A binder at this site on peptide deformylase 1 from Xanthomonas campestris pv. campestris had to cover a chemically mixed surface. Across its strands and loops, proline, valine, leucine and phenylalanine lay among charged side chains, amides and backbone groups. Covering nonpolar groups is generally favorable, but taking water from their polar neighbors is costly unless new partners are supplied.

Target sequence: MIREIIRMGDKRLLRVAPPVTNLGSDELHALVADMFETMDAARGVGLAAPQIAVDLQLMVFGFEASERYPEAPAVPRTALANVQIEPLSDEMENGWEGCLSIPGLRAVIPRHRVIRYSGFAPDGTPIEREAEGFHARVVQHEYDHLVGRLYPSRIENFDTFGFEDVLSYDL

Starting binder sequence: SAQDAADDAIMVRARREKRRKLKMLKEELKAVKSGEASPGMTPFEKQEEIEYLRAHIEAVRESKKQEAGSFKDPDVLAAVLAEDQ

The two are predicted to dock like this:
Amino acid sequence: MIREIIRMGDKRLLRVAPPVTNLGSDELHALVADMFETMDAARGVGLAAPQIAVDLQLMVFGFEASERYPEAPAVPRTALANVQIEPLSDEMENGWEGCLSIPGLRAVIPRHRVIRYSGFAPDGTPIEREAEGFHARVVQHEYDHLVGRLYPSRIENFDTFGFEDVLSYDL
Amino acid sequence: SAQDAADDAIMVRARREKRRKLKMLKEELKAVKSGEASPGMTPFEKQEEIEYLRAHIEAVRESKKQEAGSFKDPDVLAAVLAEDQ
Repeated sequence: MIREIIRMGDKRLLRVAPPVTNLGSDELHALVADMFETMDAARGVGLAAPQIAVDLQLMVFGFEASERYPEAPAVPRTALANVQIEPLSDEMENGWEGCLSIPGLRAVIPRHRVIRYSGFAPDGTPIEREAEGFHARVVQHEYDHLVGRLYPSRIENFDTFGFEDVLSYDL
Repeated sequence: SAQDAADDAIMVRARREKRRKLKMLKEELKAVKSGEASPGMTPFEKQEEIEYLRAHIEAVRESKKQEAGSFKDPDVLAAVLAEDQ
């Protein structure tokens, strides 16, 4: 089932989400299926549960190719619960970000270039990965939703913030 | 097995982070109850925040309990349960 994506200004996007407590359940698998369907219908590369008004540490992400990010390498299609991230170096990288909860806008956002992230698949299997570049960016973006943070709070150069069909800023 | 040890290591790190999170949530609950973190809240809003924080604390505890059942090495499990004390 496609869920409604709530927009910036909704207080439910500002909460620090509790962990998932039902790993392996049919209820969690159904929620994950809805999240993938919702992300795919919106042509997103990631979606966090708070964006559909579900207050849980749960995200989905991944794609083979993206119209929104046509030069981005493939990112494994993943559902991840009870997420942790750790930068593996101090290196930061600027890149374009948009958010399904902030439609029509984009900005250049600095993120850690290389991270380790971990969590659990919906069936309870532990996952740990090292990721870099756009893959790392997507995970950091979705993790921010789990701690009540949206990308405009990370903008350093506001000349880059605007409507995606109008912006002409080059990185 | 090497995979079992790697999976358990992931779960040890996750459990330690949840322990830190519980400490932070309990301190926040205490601050809201005392009024230090609730200035300008109505009594109704304060009670809603207390209930939300209590529910969050319980969710973290339940998540730790569920994940404890997934440890492969009983000695690792015993060690992490001892750390919870």

The binder was an 85-residue minibinder that met the target with two helices. Each mutant was made from the working design, meaning the best one so far, and compared with it. All structures and changes in binding were computational predictions, and none was checked by experiment.

The first mutant combined D7M and Y52M. In helix 1, binder D7 had rested against target P126. In helix 2, binder Y52 had lain against target R15 and hydrogen bonded to D55 and the backbone of V16. Predicted affinity decreased sharply. The model could not place this mutant reliably. Methionine could not reproduce the tyrosine's hydrogen bonds, a plausible cause, although D7M may have contributed.

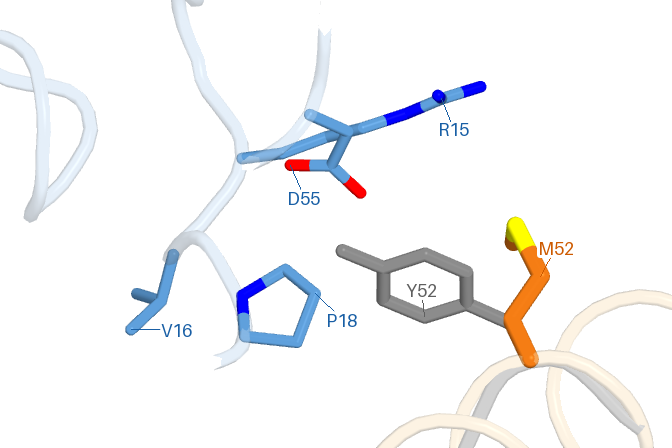
Y52M laid onto the earlier pose, with the old side chain gray, the new one orange, and target R15, V16, P18 and D55 blue. Here and below, any dashes link polar atoms that lie close in one sampled model; the discussion ignores those that don't recur across predictions.

H56Y and S63D changed helix 2, where H56 had touched target V16 and P18, and S63 had touched target P19. By the model, this mutant was far less likely to bind. No dependable arrangement emerged. A larger ring may have crowded the target loop, or a carboxylate may have been costly to bury beside proline.

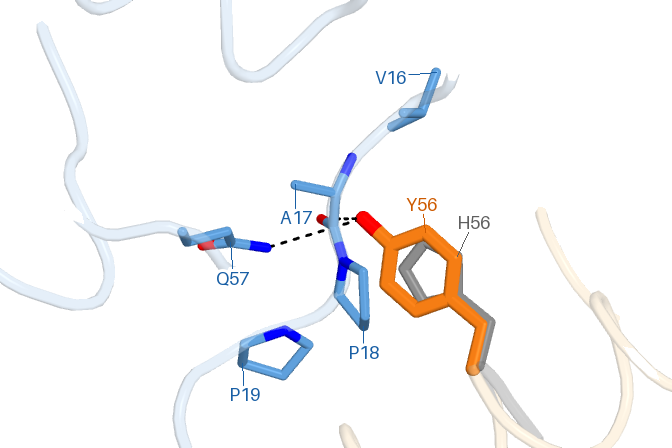
H56Y beside target V16, A17, P18, P19 and Q57.

D7S and R13A altered helix 1, replacing the aspartate against target P126 and an arginine that had formed a salt bridge with target E128. Predicted affinity was much lower, and the binder's position became uncertain. Alanine could not pair with glutamate, so losing that attraction was a reasonable explanation, though the mutations were not separated.

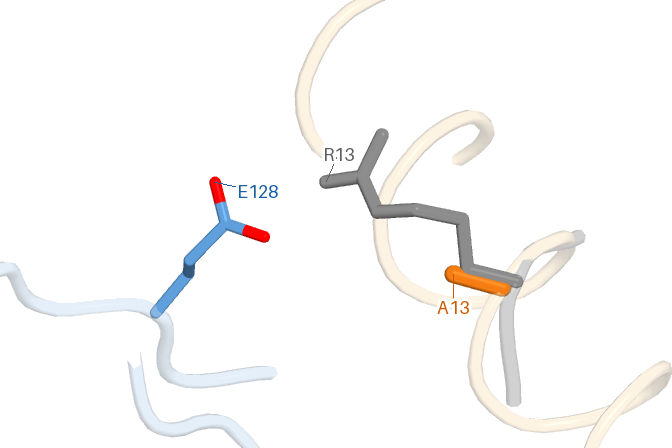
R13A laid onto the earlier pose, opposite target E128.

Y52A came with H56F. The binder's tyrosine had engaged target R15, V16 and D55, and its histidine had met target V16 and P18. The pair caused a large decrease in predicted affinity, leaving no trustworthy contacts to inspect. Both mutations removed polar groups facing the same loop, and alanine also gave up a broad ring surface. Any of these losses could have mattered.

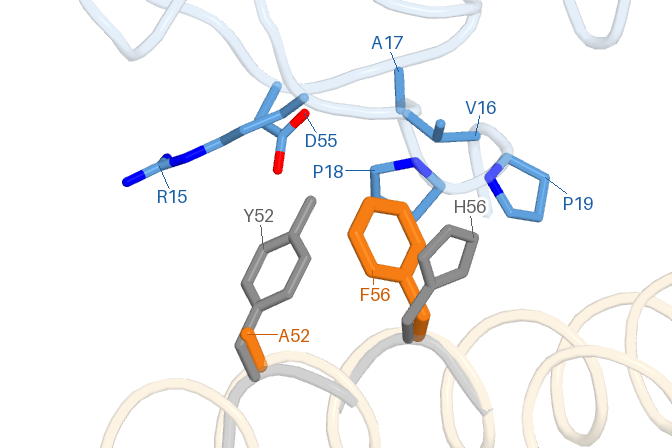
H56F and Y52A laid onto the earlier pose, with target R15, V16, A17, P18, P19 and D55.

In the K21R and Y52E mutant, one change replaced a lysine that had only grazed target V16, and the other replaced the tyrosine bonded to target V16 and D55. Binding was much less likely, by the model, and the starting sequence remained the working design. The complex was too uncertain to interpret, but glutamate may have been repelled by the negative charge of target D55.

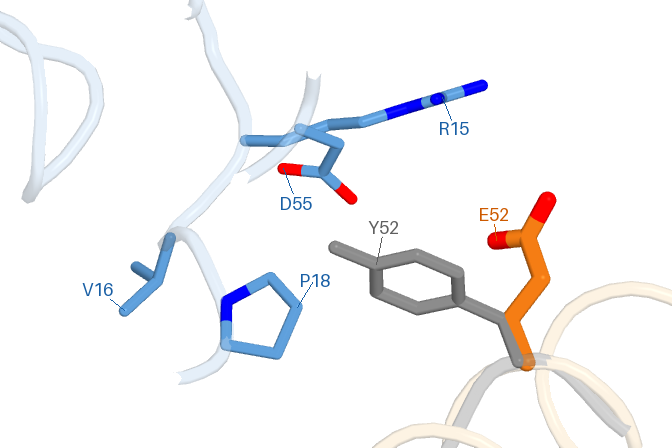
Y52E laid onto the earlier pose, near target R15, V16, P18 and D55.

E17N and K21Q exchanged charges on helix 1 for neutral amides. Binder E17 had leaned on target Q84, while binder K21 had brushed target V16. Predicted affinity increased greatly, and this mutant became the working design. N17 still touched target Q84, Q21 made no persistent contact, and on the other helix S63 gained a hydrogen bond to target N82. The pair may have let the binder seat more favorably, but neither mutation could be credited alone.

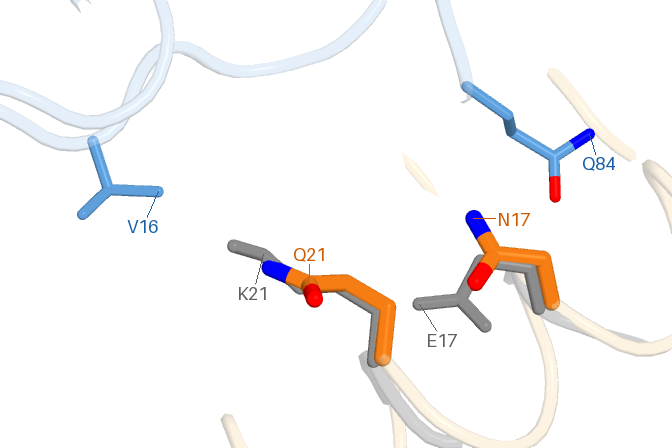
E17N and K21Q with target V16 and Q84.

M11R, made by itself, replaced a helix 1 methionine that had lain across target F120 and P126. The mutant was far more likely to bind, by the model, and R11 was carried forward. Arginine touched the same residues, so the contacts did not explain the gain. Its long chain and flat guanidinium group may have suited the exposed rings while leaving the charge within reach of water.

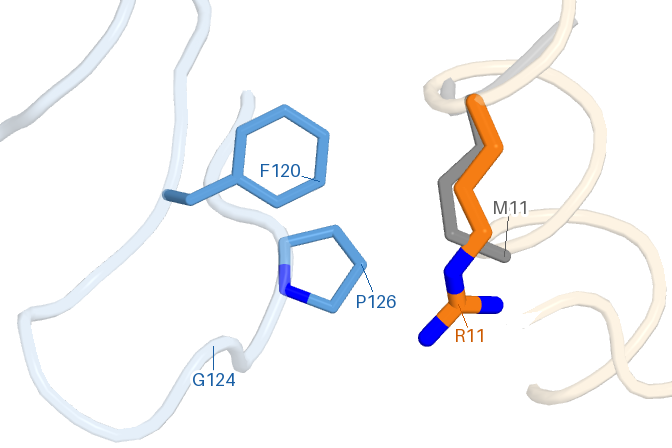
M11R beside target F120, G124 and P126.

R13K was paired with Q21I. Binder R13 had formed the salt bridge to target E128, and binder Q21 had been in marginal contact with target Q57. Predicted affinity was far lower, and the model settled on no reliable placement. Lysine kept the charge but changed its reach, while isoleucine put a branched, nonpolar group near a target amide. This mutant alone could not show which mattered.

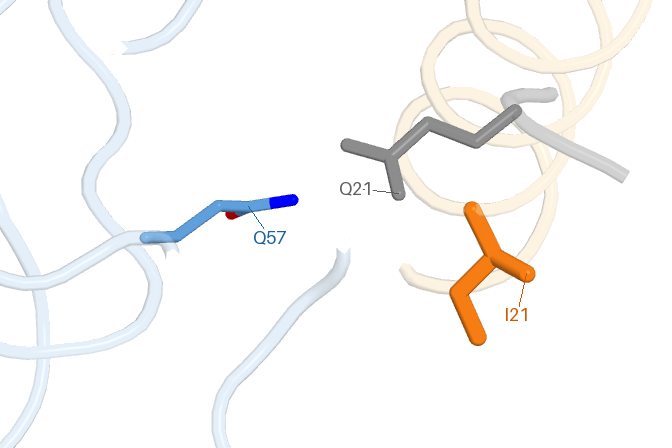
Q21I laid onto the earlier pose, near target Q57.

D7E and S63T each added a carbon. Binder D7 had touched target P126, while binder S63 had sat against target P19 and hydrogen bonded to N82 and the backbone of V20. The result was a steep decrease in predicted affinity. E7 still reached target P126, but T63 touched target P19 and T21 without the serine's hydrogen bonds. Binder Q66 also moved its hydrogen bond from the backbone of target L23 to that of T21. The added methyl group may have kept the hydroxyl from lining up, though E7 could have shared the blame.

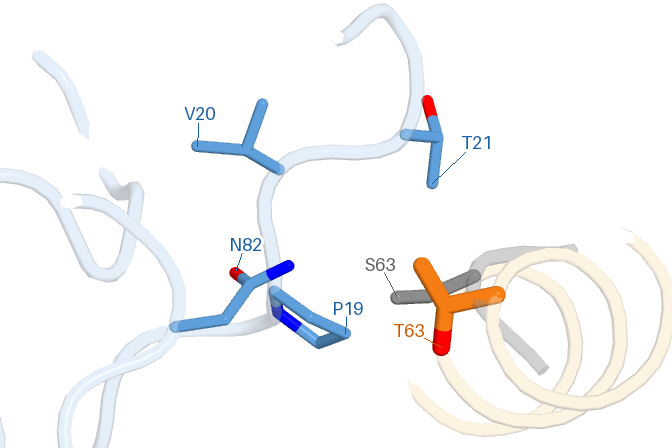
S63T among target P19, V20, T21 and N82.

R11K and S63E replaced the arginine over target F120 and P126 and the serine held among target P19, V20 and N82. By the model, binding became far less likely. No credible pose was available to explain why. Glutamate may have been too long and too charged for the serine's niche, and the lysine's own effect was unknown.

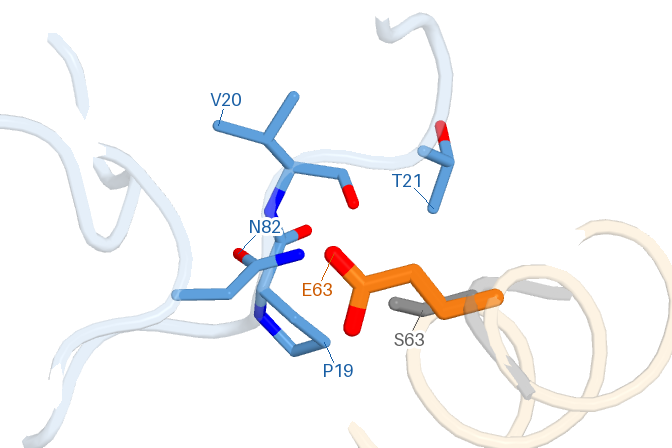
S63E laid onto the earlier pose, with target P19, V20, T21 and N82.

D7N neutralized the aspartate beside target P126, and the accompanying Y52F removed the hydroxyl from the tyrosine at target R15, V16 and D55. Predicted affinity decreased greatly. N7 kept its contact, but the binder shifted, and F52 met target R149 instead. Helix 1 lost contacts with target F120 and P19 and picked up polar ones with E86. This suggested that the hydroxyl had helped hold the binder in register, although D7N was not ruled out.

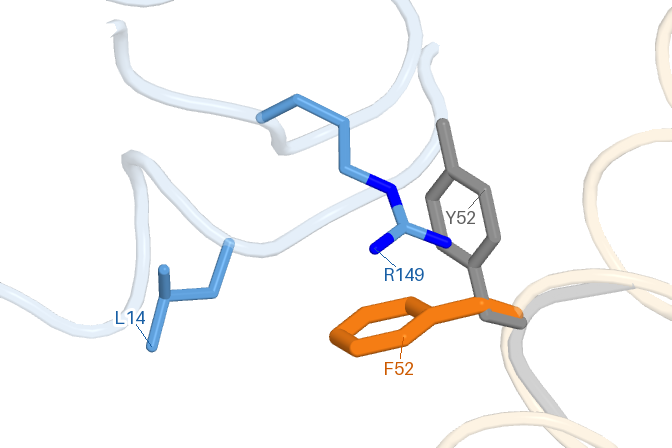
Y52F with target L14 and R149, the old binder laid onto the new pose.

I10V shortened a helix 1 side chain that had touched target P126 and E128, while S63N replaced the serine bonded to target V20 and N82. This mutant had much lower predicted affinity. V10 reached only target P126. N63 touched target N82 and bonded to its backbone, giving up P19 and V20, and binder Q66 lost its hold on target L23. The longer amide may have disturbed helix 2, and the smaller valine may have covered too little surface.

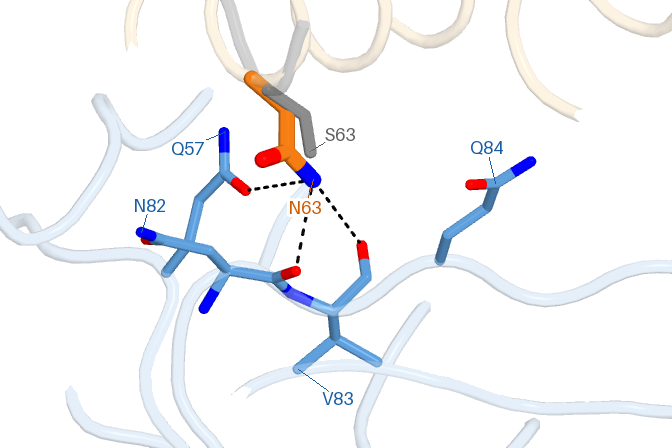
S63N with target Q57, N82, V83 and Q84, the old binder laid onto the new pose.

K18L and E67I traded charged side chains for nonpolar ones. In helix 1, K18 had touched target P19. In helix 2, E67 had met target F120 and hydrogen bonded to N82. Predicted affinity was higher, and both mutations entered the working design. L18 stayed against target P19 and I67 against target F120, without the glutamate's hydrogen bond. Hydrocarbon probably matched these rings better than charged groups had, though the share of each mutation was unclear.

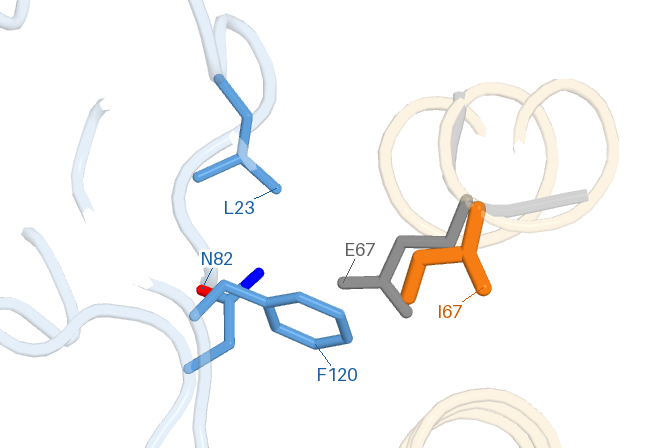
E67I beside target L23, N82 and F120.

R11L was combined with A59V. The arginine had covered target F120 and P126, and the helix 2 alanine had only skimmed target P18, P19 and T21. Predicted affinity was essentially unchanged, so the working design stayed as it was. L11 kept the arginine's partners, and V59 met target V16, A17 and P18 in a shifted pose. Binder N17 gained a hydrogen bond to target Q84, but binder L18 left target P19, and binder R13 approached the like charge of target R116. Gains and losses may have canceled.

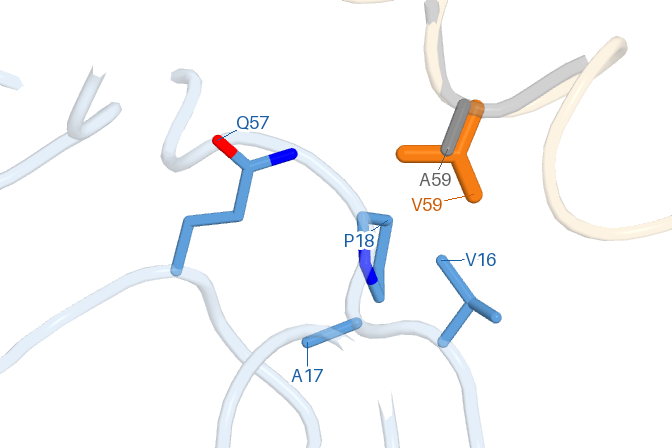
A59V with target V16, A17, P18 and Q57, the old binder laid onto the new pose.

R13V and I67L replaced the arginine paired with target E128 and the isoleucine against target F120. The model made this mutant much less likely to bind and could not position it with confidence. As in the mutant carrying R13A, losing the positive charge was a likely cause, although leucine's different shape might also have counted.

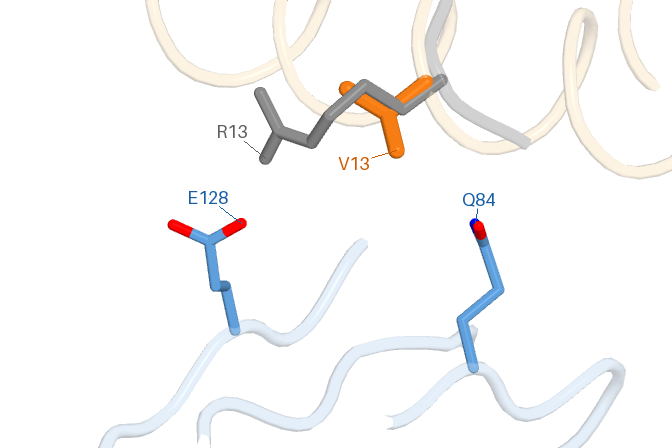
R13V laid onto the earlier pose, with target Q84 and E128.

Y52R was tested alone, replacing the tyrosine that had rested on target R15 and D55 and hydrogen bonded to V16 and D55. Predicted affinity decreased. R52 made only glancing contact with target V16 and V147, and the binder shifted, with R11 and A14 leaving target F120. Arginine formed no salt bridge with target D55, which suggested that this spot depended on the tyrosine's ring and hydroxyl geometry more than on an opposite charge.

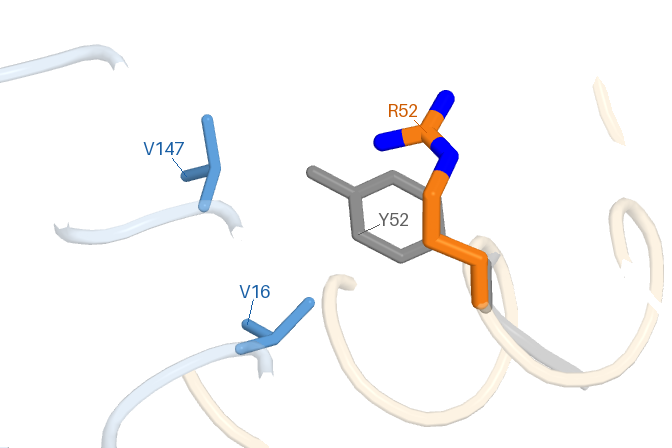
Y52R with target V16 and V147, the old binder laid onto the new pose.

R13K, as a single mutation, changed the binder's salt bridge partner for target E128. Predicted affinity held about level, and the working design kept arginine. K13 preserved the bridge and also reached target Q84 through a backbone hydrogen bond, so either positive side chain appeared adequate. This pointed to Q21I as the likelier cause of the loss when the two were paired, although the binder had since changed at positions 18 and 67.

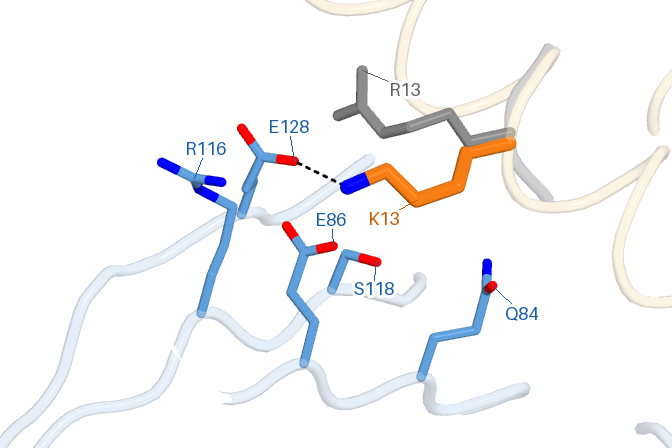
R13K with target Q84, E86, R116, S118 and E128.

The best design overall carried M11R, E17N, K18L, K21Q and E67I. Its predicted affinity was far higher than that of the starting binder, and its interface was modeled with confidence, including a hydrogen bond from binder Q21 to target Q57.

Final binder sequence: SAQDAADDAIRVRARRNLRRQLKMLKEELKAVKSGEASPGMTPFEKQEEIEYLRAHIEAVRESKKQIAGSFKDPDVLAAVLAEDQ

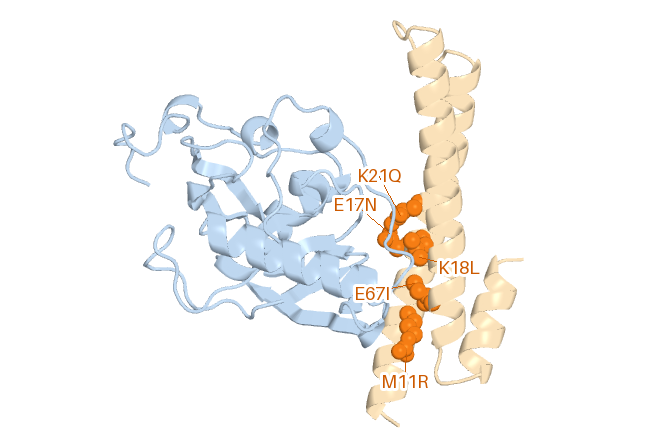
The whole final complex, with the target pale blue, the binder pale orange, and side chains that differ from the start shown as orange spheres.

Taken together, the predictions favored precisely placed polar anchors surrounded by nonpolar contact. The best-supported anchor was tyrosine at binder position 52, bonded to target D55 and the V16 backbone. Paired mutations also pointed to a small serine at binder position 63, bonded to target V20 and N82, and to a positive side chain, arginine or lysine, at position 13 opposite target E128.

Around these anchors, the favored binder covered target P19 with L18, target F120 with I67, and target P126 with I10, and kept H56 against target V16 and P18. At binder position 11, arginine was strongly preferred to methionine, though leucine accompanied by A59V did about as well. Neutral amides at binder positions 17 and 21 were favored as a pair, facing target Q84 and Q57.

The predictions argued against replacing binder Y52, enlarging S63, removing the charge at position 13 and, more tentatively, putting isoleucine at position 21. Even mutants made of conservative changes fared poorly in the model when they lost the hydrogen bonds of the binder's tyrosine or serine.